# Tuning an antibody Fv against a glucoamylase CBM20 domain

The starting design was an antibody Fv seated against loops and neighboring strands of the CBM20 domain of glucoamylase ARB_02327-1 from Arthroderma benhamiae. All structures and binding outcomes here are computed predictions, not measurements.

Target: TALPTKNNVRFRLLATTQVGEDVFLVGSIPELGSWDVKKAVPLNADIYADNCHQWYVDIELPTAVAFEYKFIRKRGGEVVWEQDPNRKYTVPQTCGVSGAIKRDTWR

Starting design: VH: QVQLQQWGAGLLKPSETLSLTCAVYGGSLSGYYWSWIRQPPGKGLEWIGEIYSDGRTNYNPSLKSRVTMSVDTSKNQFSLKVSSVTAADTAVYFCARFDYLKGFMDVWGKGTTVTVSS VL: QSVLTQPPSASGTPGQRVSISCSGSSSNIGIYSVWWYQQLPGTAPKLLIFDNSNRPSGVPDRFSGSKSGTSASLAISGLRSEDEADYYCAAWDRSLDADVFGTGTKVTVL

In silico complex, binder last:
């Protein structure tokens, strides 16, 4: 079979944050740090605006593997985890086309 | 308030197994990574590996074939073994805690000097 | 072998600013947070900077950290004789599935 074993995923999170706050992604699979904050993947806020509080990160992940994840915020050395339950996702296998978007809002 | 107390044999002959234990007082093993770091005389720090409270391990690739770590939750302790030691394993060995929920390593043991005779 | 490279030494006179570089890669510093440790002679390492730029309680604000791309930097402003020590950067490395320490920098106060 020629189906891809990995795919690029954009995680897009809408979250209102304060100056000095950064947002990270952590999850159950090794590519997302196996729930370890030191391995959390930082999100970018370079398109964050007053009318769209967007954070995002592009990351290549294995396809067809169900996993769980959460977002965390860091400010001044404090870590704030997203509330339960964990989010769930399985990256689609797309023949000949890469890319997927997972859209979330901070709860 | 959390303190780490470490102990083990300080003098070994070549080919013996280094065995060190680190006990955790004032806190729990659960929810933390537990690391061993060594420092040969006059040299820099070398990460040996880490163990999570559920027993999962990650070892320095240069040492992996000789290193075993374990946790003993009933005694609130974690341990390091390094087999087949040589003079190159002479070092001060430190245990340490990483609080993954706060994002920093905050507690170190005082170190145990291990000497491998020639 | 070390994947985080630091200069072996740095020096300054009291009151000067000293910077220590830590050169890594896309598998470590490029993705993950950097820690810095201070080791005074004969003692265990002490956490100096965590999460790239944050100081734990009790660390003076003349110590600062930053990261850019695959490199990190520790700066000591207002250098004092008690700052004479070895300094190590550290980070997680995704390729090795391991923490890695920098090669270490001895800071000398002249």
């Amino acid at each position: 079979t020629a189906l891809p074993t990995k795919n690029n995923v954009r995680f897009r999170l809408l979250a209102t944050t304060q100056v000095g706050e950064d947002v990270f992604l952590v999850g159950s699979i090794p590519e997302l740090g196996s729930w370890d904050v030191k391995k959390a993947v930082p999100l970018n806020a370079d398109i964050y605006a007053d009318n769209c509080h967007q954070w995002y990160v592009d990351i290549e992940l294995p396809t067809a593997v169900a996993f769980e994840y959460k977002f965390i915020r860091k400010r001044g050395g404090e870590v704030v985890w997203e509330q339960d339950p964990n989010r769930k996702y399985t990256v689609p296998q797309t023949c000949g086309v890469s890319g997927a978007i997972k859209r979330d809002t901070w709860r | 308030q959390v303190q780490l107390q470490q102990w083990g044999a300080g003098l070994l002959k070549p080919s013996e197994t280094l065995s060190l234990t680190c006990a955790v007082y004032g806190g729990s093993l659960s929810g933390y990574y537990w690391s061993w770091i060594r420092q040969p005389p006059g040299k820099g720090l070398e990460w040996i590996g880490e163990i999570y409270s559920d027993g999962r391990t990650n070892y320095n690739p240069s040492l992996k074939s000789r290193v075993t770590m374990s946790v003993d939750t009933s005694k609130n302790q974690f341990s390091l073994k390094v087999s087949s030691v040589t003079a190159a394993d002479t070092a001060v060995y430190f245990c340490a805690r990483f609080d993954y929920l706060k994002g920093f390593m905050d507690v170190w043991g005082k170190g145990t000097t291990v000497t491998v005779s020639s | 072998q070390s994947v985080l490279t630091q200069p072996p030494s740095a020096s300054g006179t009291p009151g000067q600013r000293v910077s220590i570089s830590c050169s890594g890669s896309s598998s470590n510093i490029g993705i993950y947070s950097v820690w810095w440790y201070q080791q005074l002679p004969g003692t265990a390492p002490k956490l100096l900077i965590f999460d790239n730029s944050n100081r734990p309680s009790g660390v003076p604000d003349r110590f600062s950290g930053s990261k850019s791309g695959t490199s990190a930097s520790l700066a000591i402003s207002g250098l004092r004789s008690e700052d004479e020590a070895d300094y190590y950067c550290a980070a997680w490395d995704r390729s090795l599935d391991a923490d890695v320490f920098g090669t270490g920098t001895k800071v000398t106060v002249l």

Numbering is sequential along each chain, and antibody residues are marked heavy or light.

Target Lys38 sat among heavy Phe98, light Trp35 and light Trp92, forming salt bridges with heavy Glu50 and light Asp99. Heavy Tyr33 and light Tyr32 lay against target Asp36 and Lys39, respectively. Further along, light Asp51 paired with target Lys74, light Phe50 and Asn54 covered target Gly77, and heavy Leu101 rested on target Trp81.

## 1. Heavy L101W + light Y32A + light S33Y

This variant was predicted to bind far worse than the start. It could not be placed reliably on the target, so no contacts explain the drop. Removing the ring beside target Lys39 and adding bulk near target Trp81 and Lys74 were all plausible causes.

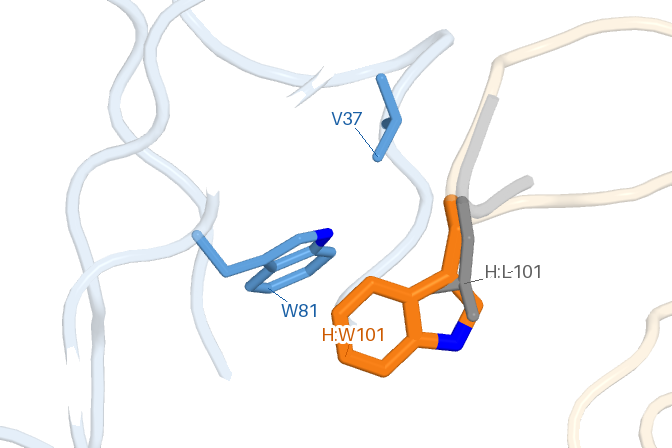
Heavy L101W near target Val37 and Trp81, with the old side chain gray, the new one orange and target residues blue. Only one of the repeated predictions is pictured each time, with dashes for its possible hydrogen bonds; the discussion ignores those that don't recur across predictions.

## 2. Heavy W34D + heavy F98Y + heavy L101R

Computed binding went up sharply, making this the current lead. Heavy Tyr98 kept a ring against target Lys38 while adding a hydroxyl. Heavy Arg101 lay against target Trp81, as leucine had, and added a hydrogen bond through its backbone. Heavy position 34 had no lasting target contact before or after, so any effect there was presumably indirect.

Nearby, heavy Glu50 gained a salt bridge to target Lys39, and heavy Tyr33 a hydrogen bond to target Lys38. No single mutation could take the credit.

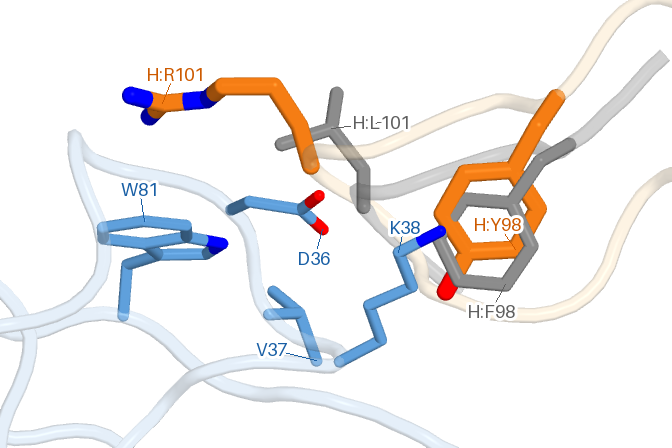
Heavy L101R and heavy F98Y with target Asp36, Val37, Lys38 and Trp81.

## 3. Heavy Y52Q + light N54Y

The pair was inferior to the current lead by the score. Heavy Tyr52 had hydrogen-bonded to target Asp36, whereas glutamine made no stable contact. Light Tyr54 lay across target Gly76 and Gly77 but gave up asparagine's hydrogen bond to the latter's backbone. Either mutation could have been responsible.

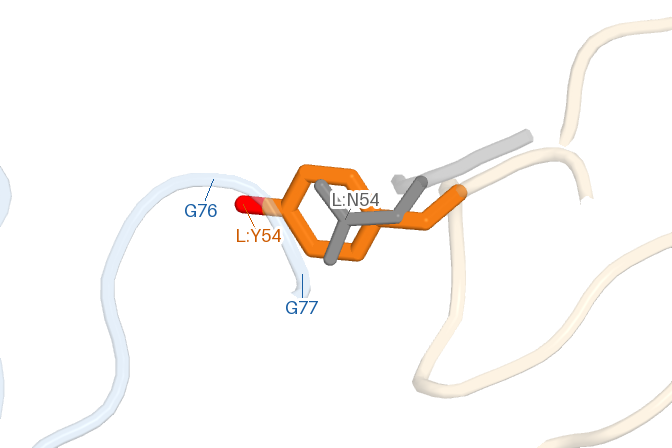
Light N54Y beside target Gly76 and Gly77.

## 4. Heavy R56G

Computed binding probably went down. Arginine had only grazed target Ser34, and glycine lost that touch, while heavy Tyr33 moved its hydrogen bond from target Lys38 to the Ser34 backbone. Glycine may have loosened CDR-H2, but the contacts offered no clear explanation.

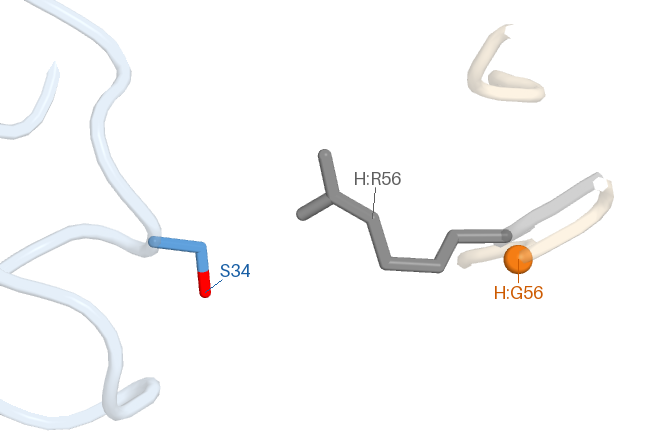
Heavy R56G near target Ser34.

## 5. Heavy F104Y + light N54S

These mutations were predicted to be tolerated, without displacing the current lead. Heavy position 104 lost a faint contact with target Gly77. Light Ser54 packed less than asparagine but kept the hydrogen bond to that glycine's backbone, a job a small hydroxyl can do.

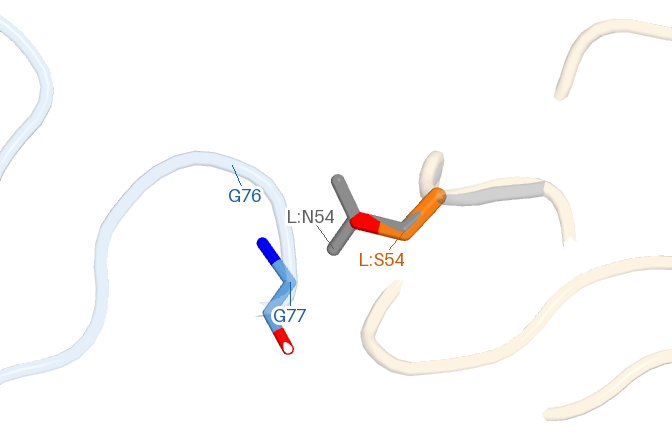
Light N54S beside target Gly76 and Gly77.

## 6. Heavy Y52R + heavy R101L

This variant was expected to be a weaker binder. Heavy Arg52 bonded to the backbone of target Ser34, abandoning tyrosine's hydrogen bond to target Asp36 and forming no salt bridge with it. Heavy Leu101 preserved both of arginine's contacts with target Trp81. That made heavy position 52 the likelier culprit, though it was not tested alone.

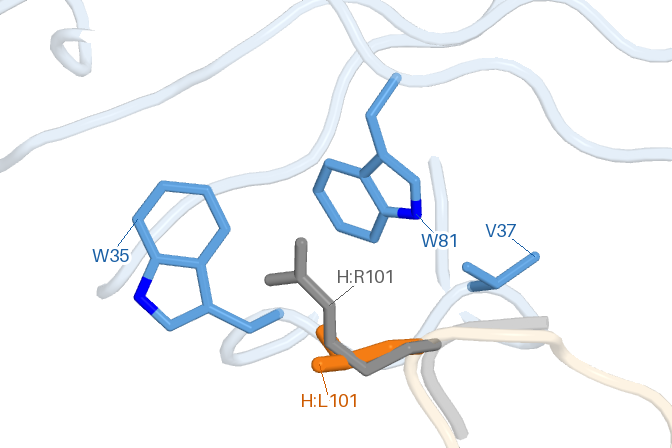
Heavy R101L with target Trp35, Val37 and Trp81.

## 7. Heavy K102F

Computed binding held level, and the mutation was not kept. Lysine had skimmed target Val37 and Val79; phenylalanine did likewise and also brushed target Trp81. Although these neighbors are hydrophobic, the ring apparently buried too little surface to help.

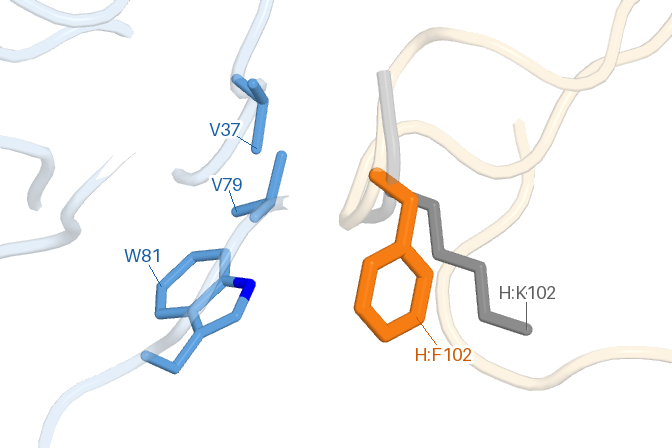
Heavy K102F near target Val37, Val79 and Trp81.

## 8. Light N54K

By the score, this variant matched the current lead, which stayed. Lysine rested against target Gly76, surrendering asparagine's packing and hydrogen bond at target Gly77. That bond therefore looked dispensable, shifting suspicion in variant 3 toward heavy Y52Q or the bulk of light Tyr54.

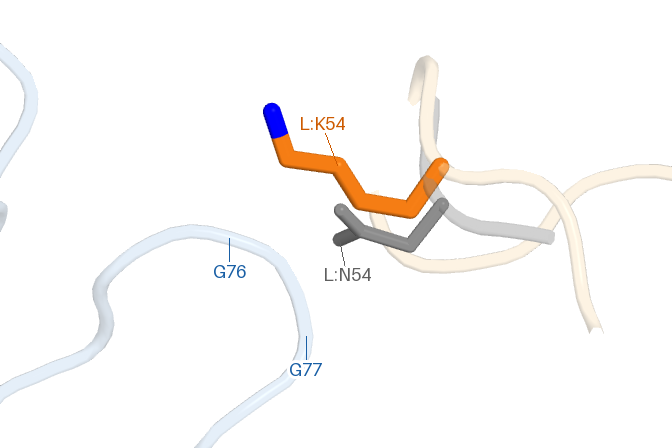
Light N54K beside target Gly76 and Gly77.

## 9. Heavy Y33V + light D97N

The combination was predicted to bind better and became the current lead. Heavy Val33 lost tyrosine's hydrogen bond to target Lys38 and only grazed target Asp36. Meanwhile, heavy Tyr52 settled against that aspartate and gained a hydrogen bond to target Lys39. Light position 97 shed a negative charge but had no persistent target contact in either form.

The smaller valine may have eased the fit around the target loop. However, heavy Tyr52 had made the same gains in variant 7 without benefit, so the contacts did not fully explain the result.

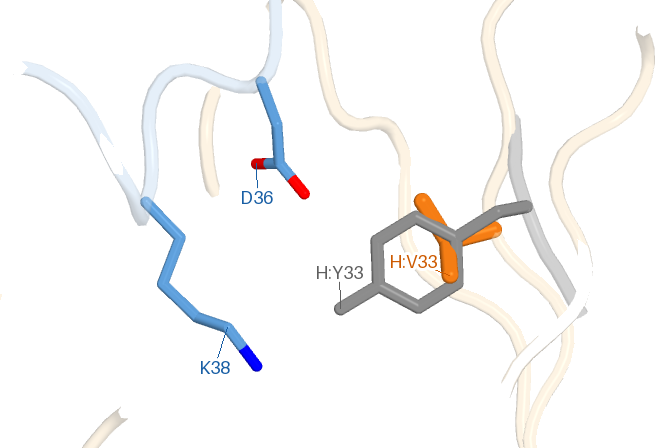
Heavy Y33V with target Asp36 and Lys38.

## 10. Heavy R101L

Restoring leucine alone left computed binding about the same, so arginine stayed. Both residues lay against target Trp81 and hydrogen-bonded to it through their backbone, which requires no particular side-chain group. Leucine also removed a positive charge close to target Lys70, with no evident reward.

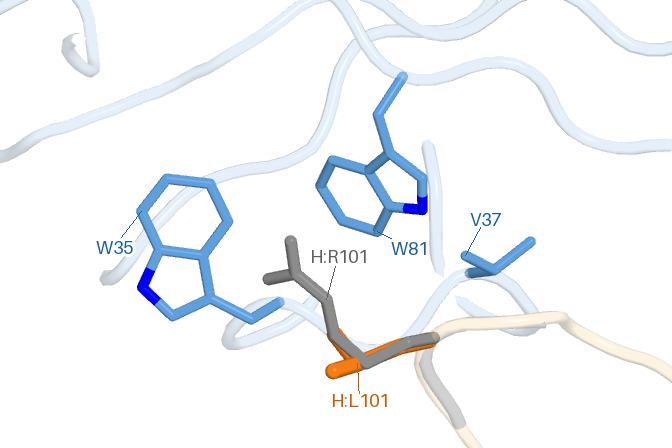
Heavy R101L beside target Trp35, Val37 and Trp81.

## 11. Heavy R101L + light I31R + light N54G

The trio was predicted to be neutral and was not carried forward. Heavy Leu101 retained the contacts with target Trp81. Light position 31 exchanged a faint touch on target Pro42 for packing against target Ile59, and light Gly54 lost marginal contacts with target Gly76 and Gly77.

Target Lys38 switched its salt bridge from light Asp99 to heavy Asp106, suggesting that one carboxylate could cover for another.

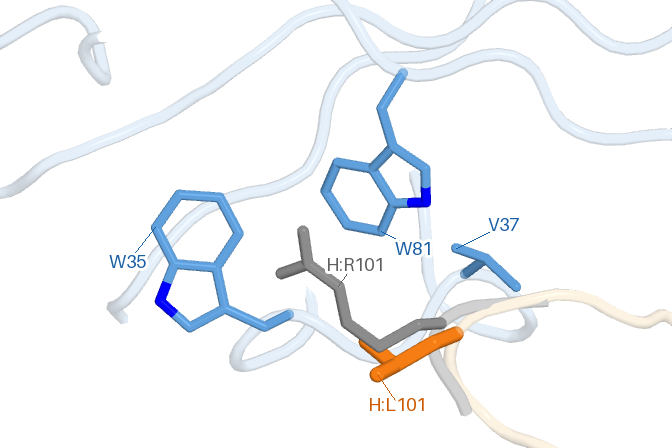
Heavy R101L near target Trp35, Val37 and Trp81.

## 12. Heavy G103A

This mutation was predicted to be slightly advantageous and joined the current lead. Glycine had just reached target Val37; alanine also brushed target Gly77 and Val79, and neighboring heavy Phe104 came to rest on target Lys38. The methyl group may have filled a little space or steadied CDR-H3.

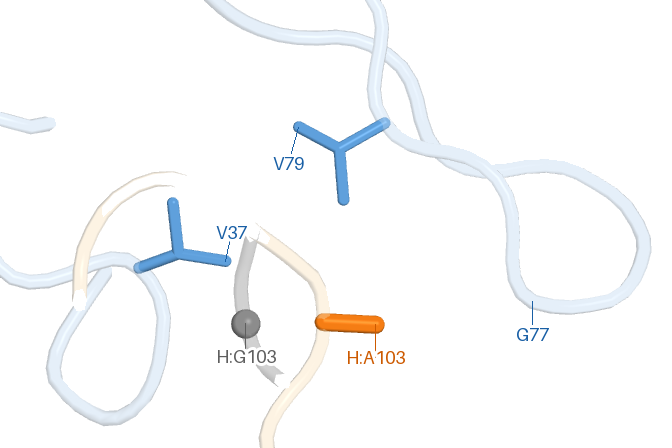
Heavy G103A among target Val37, Gly77 and Val79.

## 13. Heavy R101L

On the updated lead, computed binding was essentially unchanged, and arginine was retained. Here arginine offered only the backbone hydrogen bond to target Trp81. Leucine kept it and added packing against that tryptophan, apparently too little to matter.

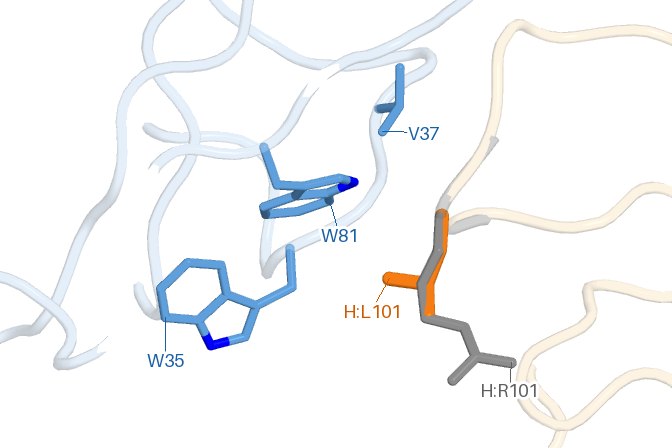
Heavy R101L alongside target Trp35, Val37 and Trp81.

## 14. Light R94F

The variant was expected to bind about as well as the current lead and was not adopted. Arginine had scarcely reached target Ile59, and phenylalanine found no steady partner, consistent with a peripheral position.

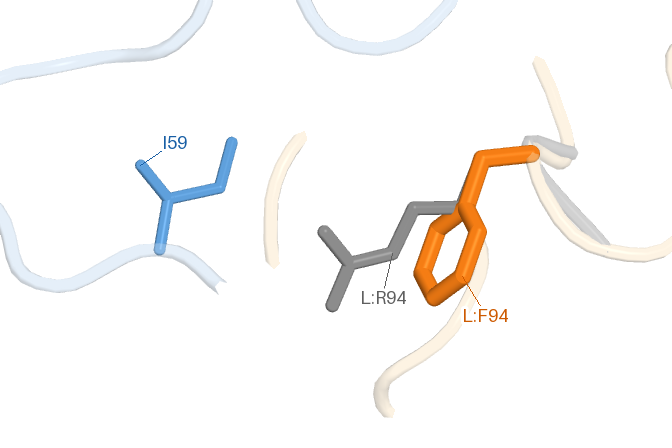
Light R94F near target Ile59.

## 15. Heavy R56Y + light D99W

Together these were predicted to be severely damaging. Light Trp99 lay against target Lys38 and Lys39 but could not replace aspartate's salt bridge to the former. Heavy Tyr56 lost arginine's hydrogen bond to the target Ser34 backbone and merely grazed target Pro30.

Heavy Asp106 picked up target Lys38, as in the neutral variant 11, so the lost bridge alone seemed an insufficient explanation. Tryptophan's bulk or the change at heavy position 56 may have contributed.

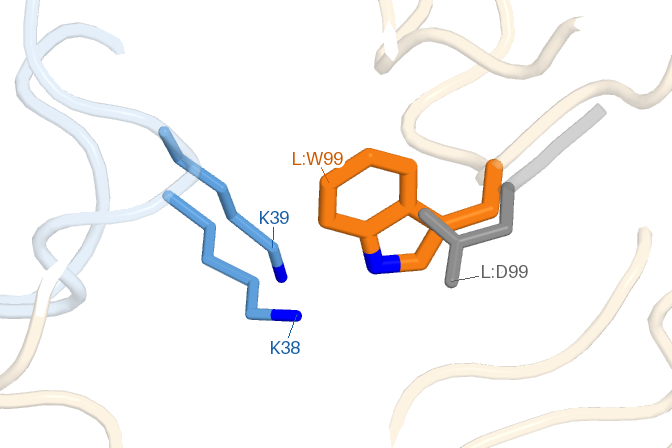
Light D99W with target Lys38 and Lys39.

## 16. Heavy R101L + heavy A103L

Computed binding hardly moved, leaving the current lead in place. Heavy Leu103 packed against target Lys74, Gly77 and Val79, where alanine's contacts had been faint. Heavy Leu101 kept its backbone bond and added packing at target Trp81. Light Phe50 lost its contact with target Gly77, perhaps offsetting those additions.

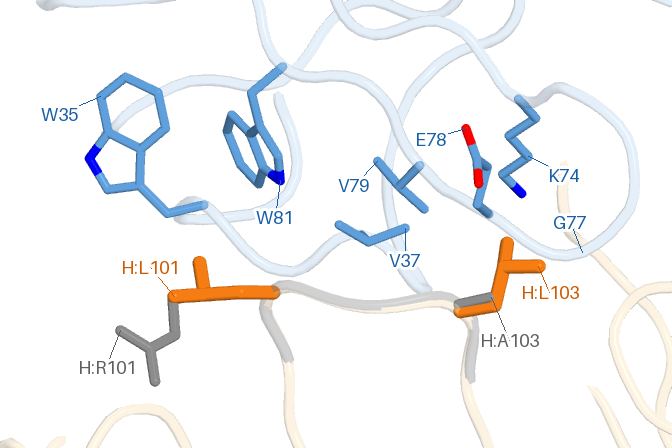
Heavy A103L and heavy R101L with target residues including Val37, Lys74, Gly77, Val79 and Trp81.

## What the predictions favor

The best design was variant 12, predicted to bind far better than the start. It carried heavy Y33V + W34D + F98Y + L101R + G103A, together with light D97N.

Final design: VH: QVQLQQWGAGLLKPSETLSLTCAVYGGSLSGYVDSWIRQPPGKGLEWIGEIYSDGRTNYNPSLKSRVTMSVDTSKNQFSLKVSSVTAADTAVYFCARYDYRKAFMDVWGKGTTVTVSS VL: QSVLTQPPSASGTPGQRVSISCSGSSSNIGIYSVWWYQQLPGTAPKLLIFDNSNRPSGVPDRFSGSKSGTSASLAISGLRSEDEADYYCAAWDRSLNADVFGTGTKVTVL

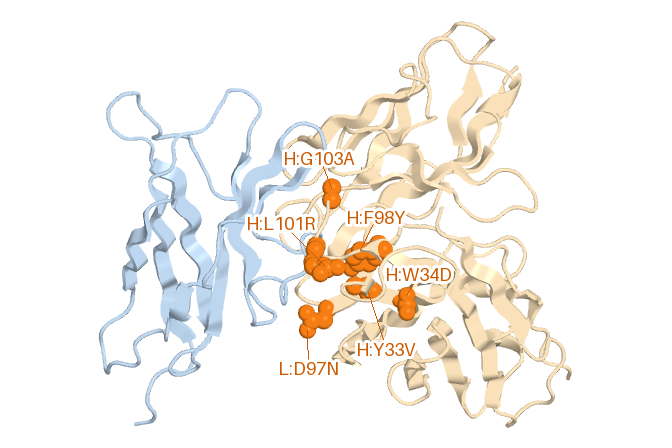
The final complex, with the target pale blue, the binder pale orange and side chains that differ from the start as orange spheres.

The predictions favor surrounding the target's adjacent lysines with acids for their charged tips and aromatic rings for their hydrocarbon stems. In the confidently modeled final interface, target Lys38 paired with light Asp99 and lay against light Trp35 and heavy Phe104. Target Lys39 paired with heavy Glu50 and lay against light Tyr32 and Trp92.

Tyrosines appear to suit the rest of that loop, supplying both packing and hydrogen bonds. Heavy Tyr52 and Tyr98 bonded to target Asp36, while heavy Tyr100 covered target Trp35 and Asp36 and paired backbones with target Val37. Heavy Arg56 held the target Ser34 backbone. On the neighboring segment, light Asp51 countered target Lys74, and light Phe50 covered target Gly77.

Heavy position 101 accepts arginine or leucine beside target Trp81. Heavy position 103 slightly prefers alanine to glycine, with no evident further gain from leucine. Heavy position 102 and light positions 54 and 94 each tolerated an isolated mutation.

The predictions argue against replacing heavy Tyr52 and probably heavy Arg56, putting bulk at light Asp99, or stripping light Tyr32 while enlarging heavy position 101 and light position 33. Most of those warnings come from combined mutations, so the individual blame remains uncertain.